# A nanobody against the quinol monooxygenase YgiN

An asparagine, whose amide can both donate and accept hydrogen bonds, sat in a helical part of the binding site. The target was the quinol monooxygenase YgiN from Stackebrandtia, and the binder was a nanobody. Every structure and effect described here was computed, and none was confirmed by experiment.

Target sequence: MIIVHAEVRLLPEHRDAGLRLLRELAERTRSGDRGCLEYRYHVDVDDPLRLVCVEVWTDEAALREHLAAPHMNDPRSRFSEYTDGSEQVRVYRAEPVRPEAITG

Starting nanobody: QVQLVESGGGLVQPGGSLRLSCAASGFTFSESVMNWYRQVPGQGLEWVTSILDPEFIYYADSVKGRFTVSRDNPKSTVSLQMNSLKPEDTGVYYCMARPALRPFLPHWGQGTQVTVSS

Here is the predicted structure of the unmutated complex.
Amino acid sequence: MIIVHAEVRLLPEHRDAGLRLLRELAERTRSGDRGCLEYRYHVDVDDPLRLVCVEVWTDEAALREHLAAPHMNDPRSRFSEYTDGSEQVRVYRAEPVRPEAITG
Amino acid sequence: QVQLVESGGGLVQPGGSLRLSCAASGFTFSESVMNWYRQVPGQGLEWVTSILDPEFIYYADSVKGRFTVSRDNPKSTVSLQMNSLKPEDTGVYYCMARPALRPFLPHWGQGTQVTVSS
């Protein structure tokens, strides 16, 4: 199982347009990308322009397929104009555990 | 500094072949999705193909079976072998790199002209 935290910060004057594009991206990914178990943007409580996408993929191949997919490589996307360029991505290989296995 | 330089374009008759090449520098090539796009006269950009690894290669329906994309990570190059060319393949062909882990920061080449005409 692969977990991804993809962080982005939107420019104030482009927040609405940026959020719309991120919502569309997430909906397309959840509905169409093989092995996508979770793909959801979250807003930082201390900074309403900062978002993290929490992604869960069945395996590395599913993530690689997503990254190469045409919808992730759209030449018409203006999203780079809506962000301050501070994108950061963290990737983890992980296995789910029951919370009780940690505390017990 | 990031640079992508396309080469190999030219004039060819219908049914002919061309091999395009894109030389890359200034970024981690092996971690990028490499793409070919074309600007057809009077139309917007059209996606042609994407490659991340040998297992993850995608083609537009209009070129599938005629075009083959490949990459050489040690040499930081991506190539497009175009066979059975048609007049509708005419356009400016662009190499585009999208860092796989920073998908919102694409890098574009300057383009190479392909003209298919009798």
């Amino acid at each position: 199982m692969i977990i991804v935290h993809a962080e982005v910060r939107l420019l104030p004057e482009h927040r609405d347009a940026g959020l719309r594009l991120l919502r569309e991206l997430a909906e397309r990914t959840r509905s169409g990308d093989r092995g996508c178990l979770e793909y959801r943007y979250h807003v930082d409580v201390d900074d309403p322009l900062r978002l993290v996408c929490v992604e869960v993929w069945t395996d590395e191949a599913a993530l690689r397929e997503h990254l190469a997919a045409p919808h992730m490589n759209d030449p018409r996307s203006r999203f780079s104009e809506y962000t301050d360029g501070s994108e950061q991505v963290r990737v983890y290989r992980a296995e789910p555990v029951r919370p009780e296995a940690i505390t017990g | 500094q990031v640079q992508l330089v396309e080469s190999g374009g030219g004039l060819v008759q219908p049914g002919g072949s061309l091999r395009l090449s894109c030389a890359a520098s200034g970024f981690t090539f092996s971690e990028s999705v490499m793409n070919w796009y074309r600007q057809v006269p009077g139309q917007g950009l059209e996606w042609v193909t994407s490659i991340l690894d040998p297992e993850f290669i995608y083609y537009a329906d209009s070129v599938k079976g005629r075009f083959t994309v490949s990459r050489d990570n040690p040499k930081s190059t991506v190539s497009l072998q175009m066979n059975s060319l048609k007049p509708e393949d005419t356009g400016v062909y662009y190499c585009m790199a999208r860092p796989a882990l920073r998908p919102f920061l694409p890098h574009w080449g300057q383009g190479t002209q392909v003209t298919v005409s009798s």

Numbering runs sequentially along each chain. Every substitution was made in the binder, and each design was compared with the parent sequence, the best found up to that point.

## V33M and R98L

Introduced together, V33M and R98L compromised the predicted affinity. In the parent, V33 of CDR1 rested against target L67 and A68, while R98 of CDR3 hydrogen-bonded to target N73 and the M72 backbone. Leucine cannot make those side-chain bonds, and methionine needs more room than valine. The variant could not be placed reliably, and the parent stayed.

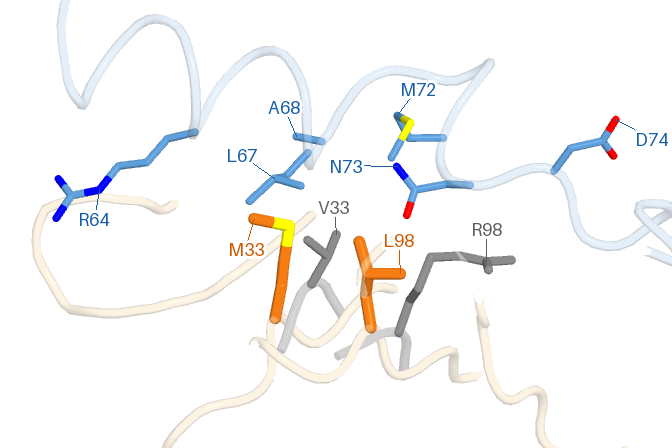
V33M and R98L near target L67, A68, M72 and N73, with old side chains gray, new ones orange and target residues blue. These views use one predicted model apiece and draw its polar contacts as dashes; the discussion ignores those that don't recur across predictions.

## V33F and R98K

The V33F/R98K variant's predicted engagement with the target faded. Lysine kept the positive charge but lacked arginine's branched array of hydrogen-bond donors, and phenylalanine brought a ring where valine had met target L67 and A68. With the pose uncertain, either change could have been responsible.

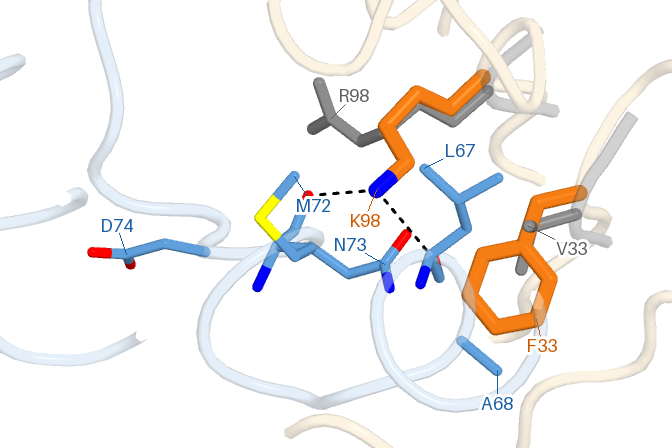
V33F and R98K near target L67, A68, M72 and N73.

## L101Y

Predicted affinity after L101Y was reduced. L101, in CDR3, had lain against V89 on a target strand, and the variant found no dependable pose. This single substitution suggested that the spot suited an aliphatic side chain better than a larger ring with a polar tip.

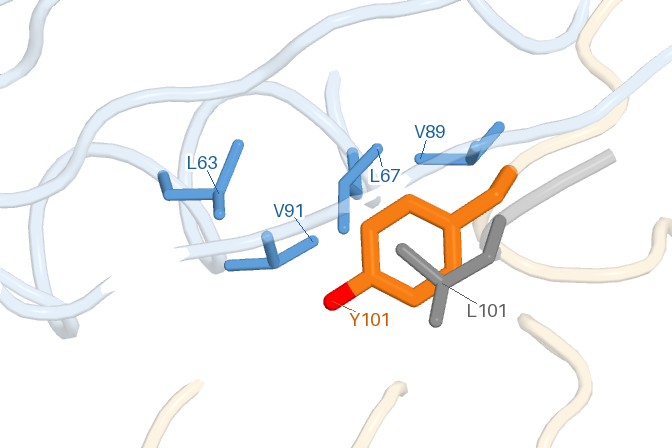
L101Y near target L63, L67, V89 and V91.

## N35R and S50R

Together, N35R and S50R gave a weaker modelled affinity. N35 of CDR1 had contacted target N73, and S50 of CDR2 had grazed A68. Long, charged side chains may have crowded these neutral residues, although the resulting pose was too uncertain to tell.

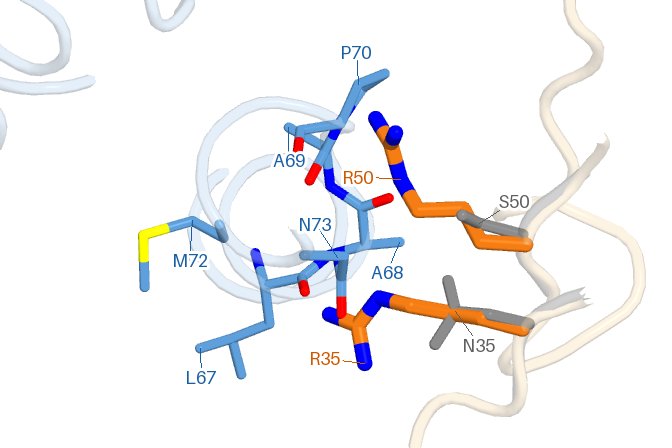
N35R and S50R, laid onto the parent's pose, near target L67, A68, P70 and N73.

## V33A and L101I

The V33A/L101I variant was expected to engage the target less well. Alanine offered less surface to target L67 and A68, and isoleucine moved the branch point of the side chain facing V89. Even these mild changes left no trustworthy pose, so the starting sequence remained the parent.

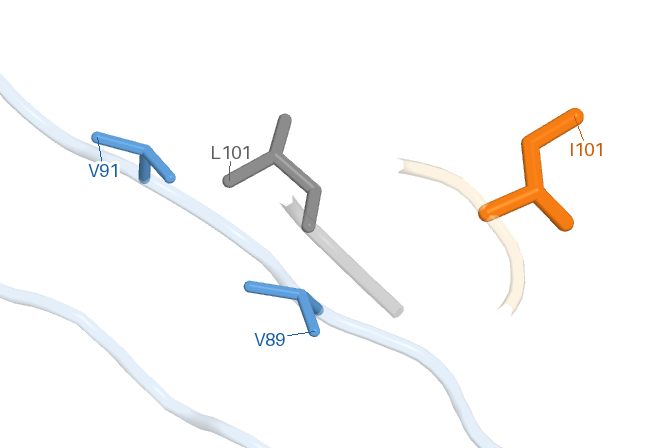
L101I, laid onto the parent's pose, near target V89 and V91.

## R102G

Predicted affinity after R102G was greatly improved. The CDR3 arginine had only brushed target E87, and glycine only brushed V89, so the visible gains lay elsewhere. Binder L52 reached target L67, and binder Y58 gained packing and a hydrogen bond with E65. Meanwhile, binder V33, F56 and R98 lost packing against target A68, R64 and M72, respectively.

Removing bulk or freeing the loop's backbone may have let the nanobody settle differently. This design became the parent sequence.

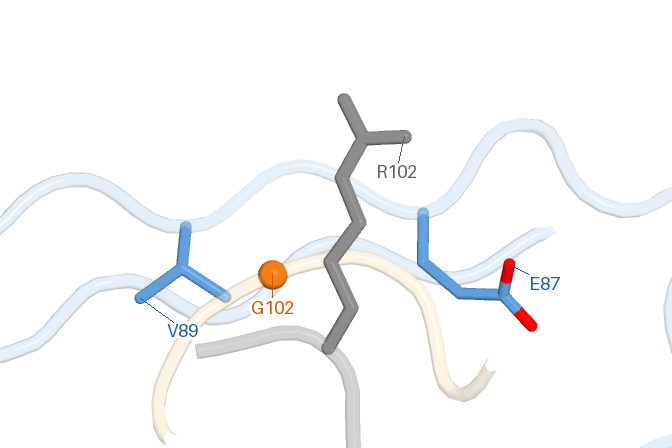
R102G near target E87 and V89.

## R98Y and P103K

Introduced into the new parent, R98Y and P103K severely compromised the predicted affinity. R98 had hydrogen-bonded to target N73 and the backbones of L67 and M72, while its CDR3 neighbor P103 lay against E87. Tyrosine could hardly reproduce that network, and lysine removed proline's restraint on the loop. No credible pose emerged.

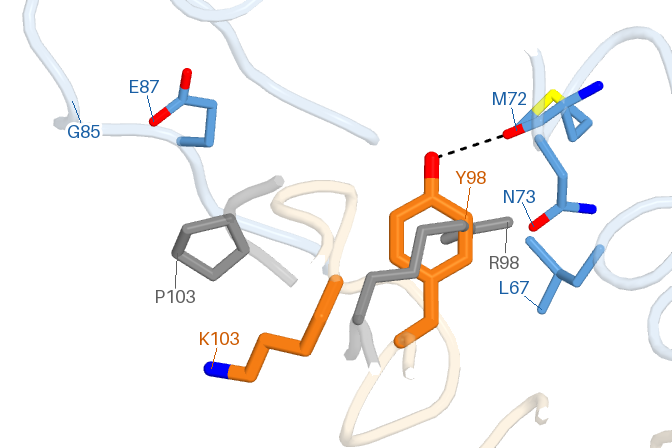
R98Y and P103K near target L67, M72, N73 and E87.

## P106S

The P106S variant's modelled engagement weakened. Neither residue at this CDR3 position held a steady contact with the target, yet the pose shifted. Binder F104 gained contact with target E87, but the D53 salt bridge to target R64, the Y58 hydrogen bond to E65 and the L52 contact with L67 disappeared. The effect was presumably transmitted through the loop's shape, and the parent was kept.

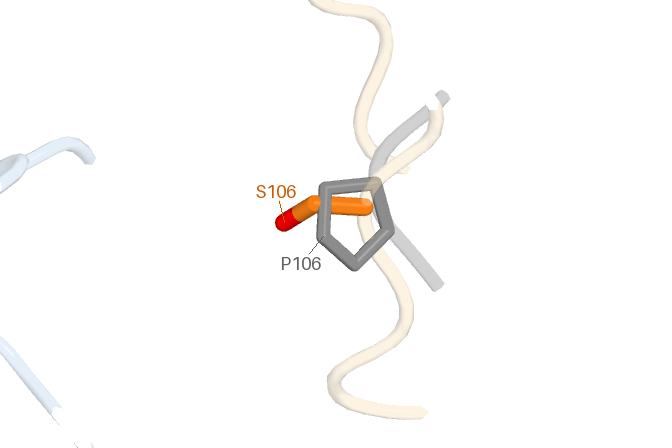
P106S, with no target residue close enough to be drawn.

## P103F and F104W

Predicted affinity after P103F and F104W was reduced. In CDR3, F103 added target G85 to proline's contact with E87. W104 kept the contact with target S80, reached M72 and F79, and made a backbone hydrogen bond to E87. The richer contacts did not explain the loss, and the parent stayed.

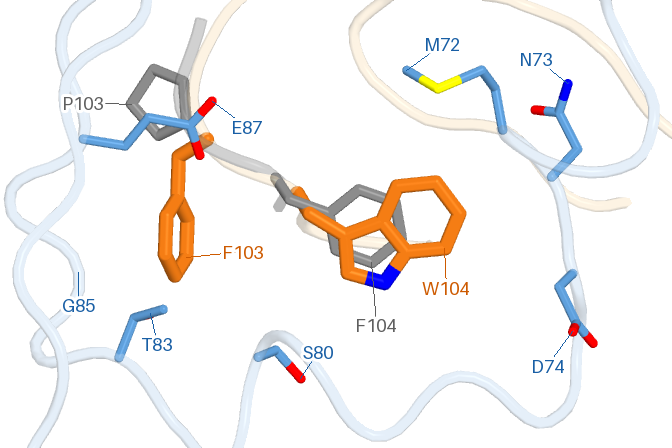
P103F and F104W near target M72, S80, G85 and E87.

## S50H and L52P

Placed in CDR2, S50H and L52P lowered the computed affinity. S50 had lightly touched target A68 and N73, and L52 had leaned on R64 and L67. The variant adopted a different pose, in which neither new residue held a steady contact. Histidine's bulk or proline's backbone constraint may have disturbed this face of the nanobody.

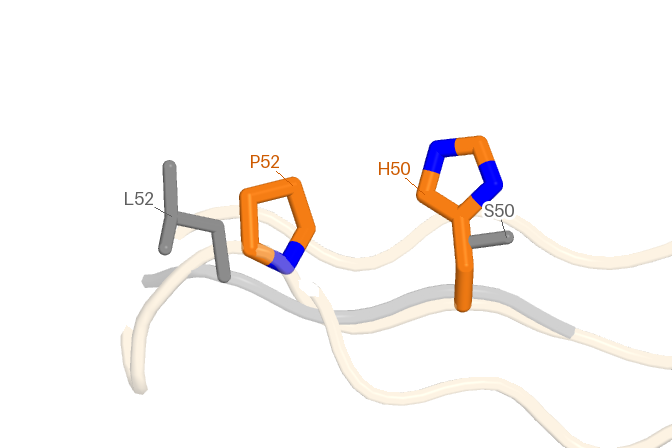
S50H and L52P, with the old binder laid onto the new pose and no target residue close enough to be drawn.

## S32Y and L105E

The S32Y/L105E variant's predicted engagement intensified. Neither position 32 in CDR1 nor position 105 in CDR3 contacted the target steadily, before or after. Binder S50 gained packing against target A68, while binder N35 loosened from N73, changes that did little to explain the gain. Both substitutions were carried into the new parent sequence.

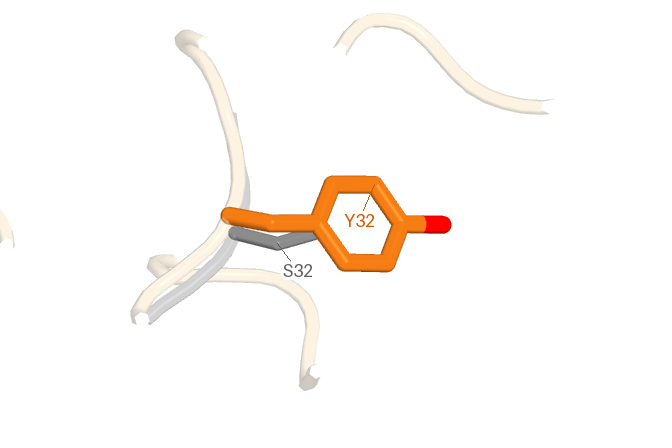
S32Y, with no target residue close enough to be drawn.

## Y58I

Predicted affinity after Y58I was sharply reduced. Y58, in CDR2, had spread across target E65, A68, A69 and P70 and hydrogen-bonded to E65. Isoleucine offered neither a flat ring nor a hydroxyl, which plausibly explained why the variant could not be positioned with confidence.

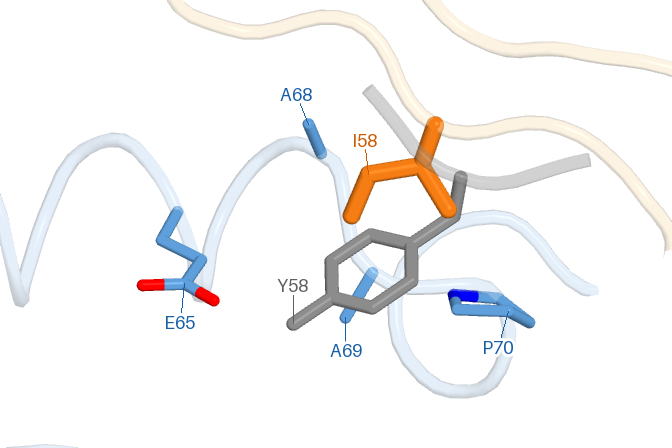
Y58I near target E65, A68, A69 and P70.

## Y58F and R98I

In combination, Y58F and R98I gave a much poorer predicted affinity. Phenylalanine preserved the ring but lacked the hydroxyl for target E65, and isoleucine could not replace arginine's bonds to N73 and the L67 backbone. The pose was unreliable, and the double change left the hydroxyl's own importance unresolved.

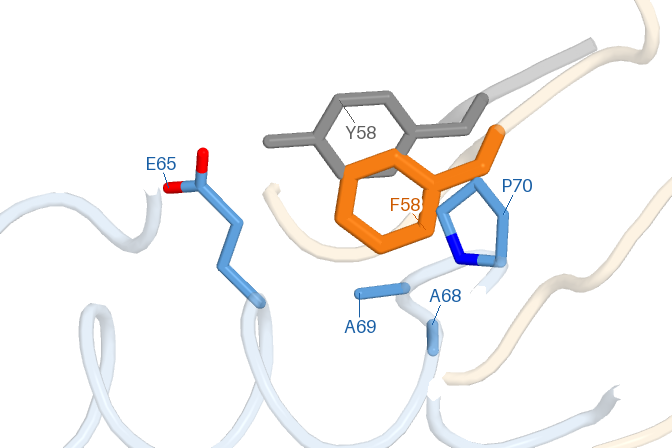
Y58F, laid onto the parent's pose, near target E65, A68, A69 and P70.

## N35Y and F104L

The N35Y/F104L variant's computed engagement fell steeply. Y35 turned a glancing contact with target N73 into packing and a hydrogen bond, and L104 reached target F79 from a position that had lacked a steady partner. However, binder V33, W47 and S50 lost packing against target L67, P75 and A68, respectively. The local gains may have come at the expense of the wider fit, and the parent was retained.

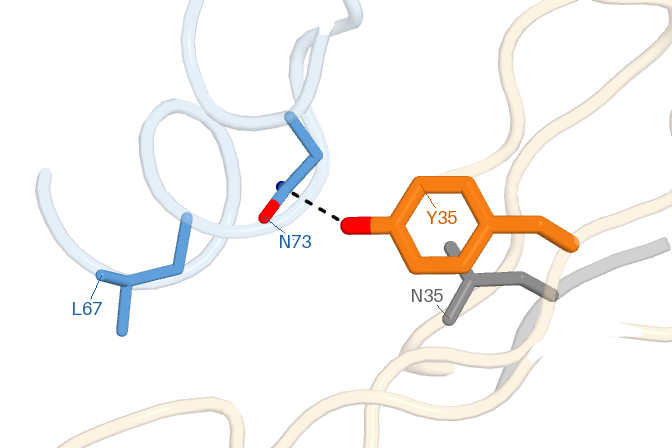
N35Y near target L67 and N73.

## P99R and P106S

Predicted affinity after P99R and P106S was improved. Neither CDR3 position contacted the target steadily in either form, but binder N35 and S50 now pressed against target N73, and binder L101 reached V91. Replacing the prolines may have reshaped the loop.

P106S alone had been unfavorable in an earlier parent, so its effect may have depended on context, or P99R may have outweighed it. The pair entered the parent sequence.

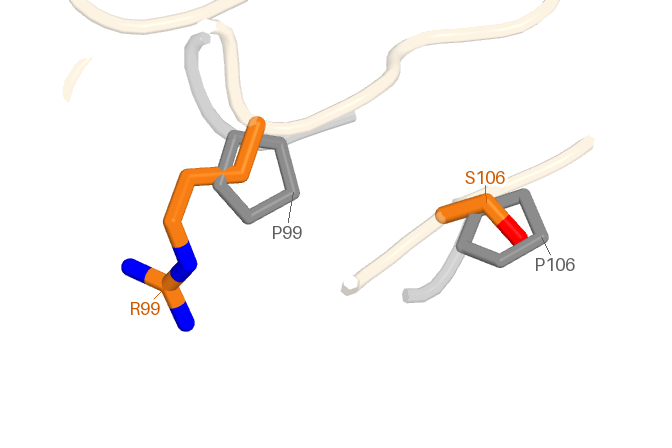
P99R and P106S, with no target residue close enough to be drawn.

## G102T

Introduced into this parent, G102T greatly compromised the predicted affinity. Threonine sat against target V89, which glycine had only skimmed. Despite some gains elsewhere, framework W47 of the binder lost target N73 and P75, and binder S50 lost A68. As with the original arginine, a side chain here seemed to change how the whole nanobody was seated.

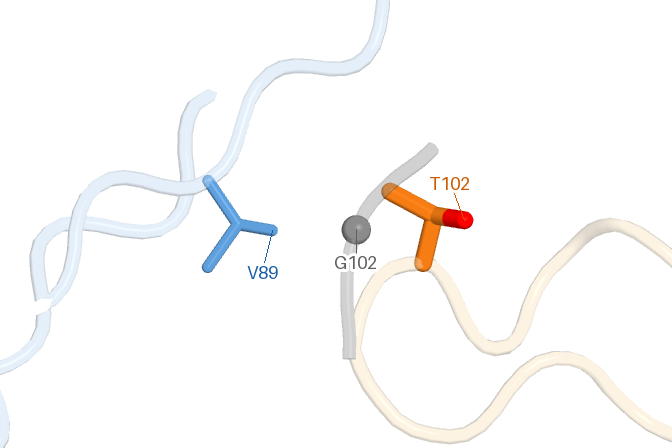
G102T near target V89.

## L101W and P103R

The L101W/P103R variant's predicted engagement faded markedly. L101 had nestled among target L67, V89 and V91, while P103 had little contact with E87. No reliable pose remained. Tryptophan may have been too large, in keeping with L101Y, although the arginine could also have contributed.

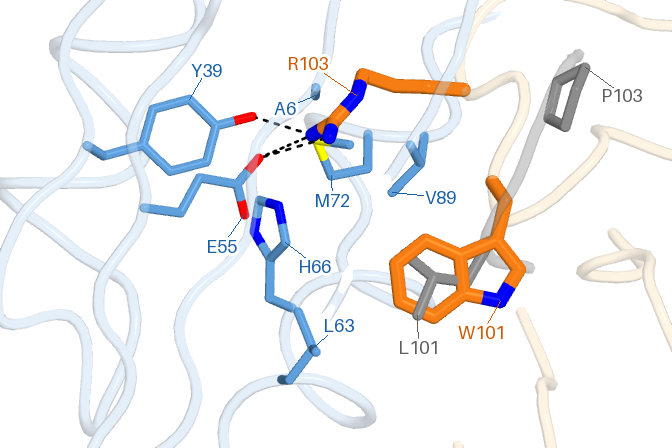
L101W and P103R near target L63, H66, M72 and V89.

## D53G and G102Q

Predicted affinity after D53G and G102Q was much reduced. Glycine at position 53 of CDR2 removed the salt bridge to target R64. Q102 contacted target E87 and V89, but binder V33 lost L67 and, as with G102T, binder W47 lost N73 and P75. Both changes were plausible causes, and the parent stayed.

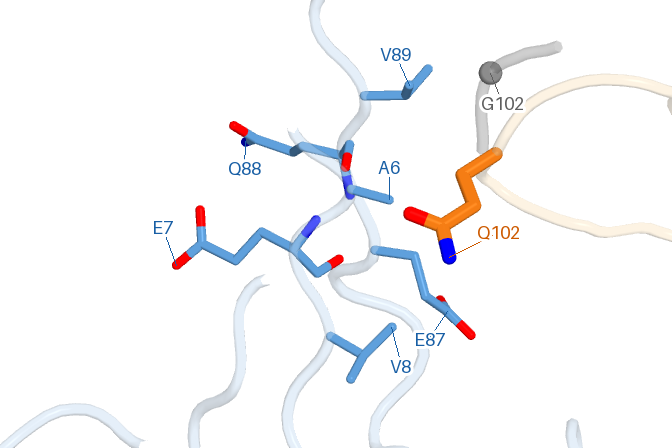
G102Q near target E87, Q88 and V89.

## The final complex

The best design carried S32Y, P99R, R102G, L105E and P106S. Its interface was modelled with confidence, and its predicted affinity far exceeded that of the starting nanobody.

Final sequence: QVQLVESGGGLVQPGGSLRLSCAASGFTFSEYVMNWYRQVPGQGLEWVTSILDPEFIYYADSVKGRFTVSRDNPKSTVSLQMNSLKPEDTGVYYCMARRALGPFESHWGQGTQVTVSS

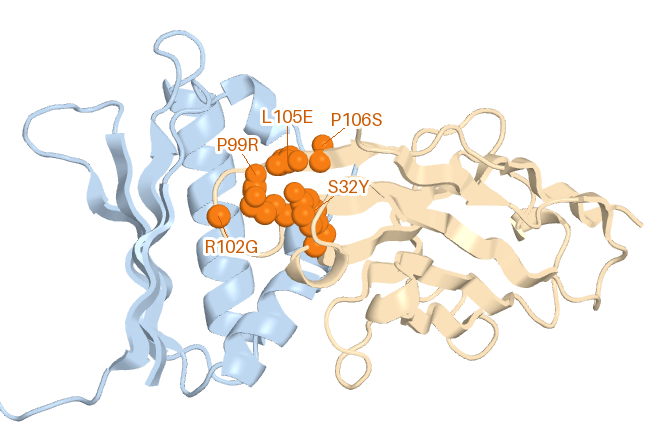
The final complex, with the target pale blue, the binder pale orange and side chains that differ from the start as orange spheres.

## What the target wanted from a binder

The predictions favored a binder that surrounded target N73. Binder R98 hydrogen-bonded to it and to the L67 backbone, while compact N35 and S50 lay alongside. Every design that replaced R98 fared worse, though each also carried another substitution. On the binder's framework, Y37 bonded to the N73 backbone and joined L45 and W47 against target P75.

Along the target's helix, the models favored tyrosine at binder position 58 over E65 to P70, acidic D53 opposite R64, and nonpolar V33, L52 and F56 against the helical surface. In CDR3, they favored leucine at 101 for the hydrophobic patch of target L67, V89 and V91, followed by glycine at 102.

The predictions argued against large rings at 101, the side chains tried at 102, and giving up the tyrosine at 58. Extra local contacts were a poor guide, since the improvements came from positions with little or no direct contact, apparently by helping the existing interface fit.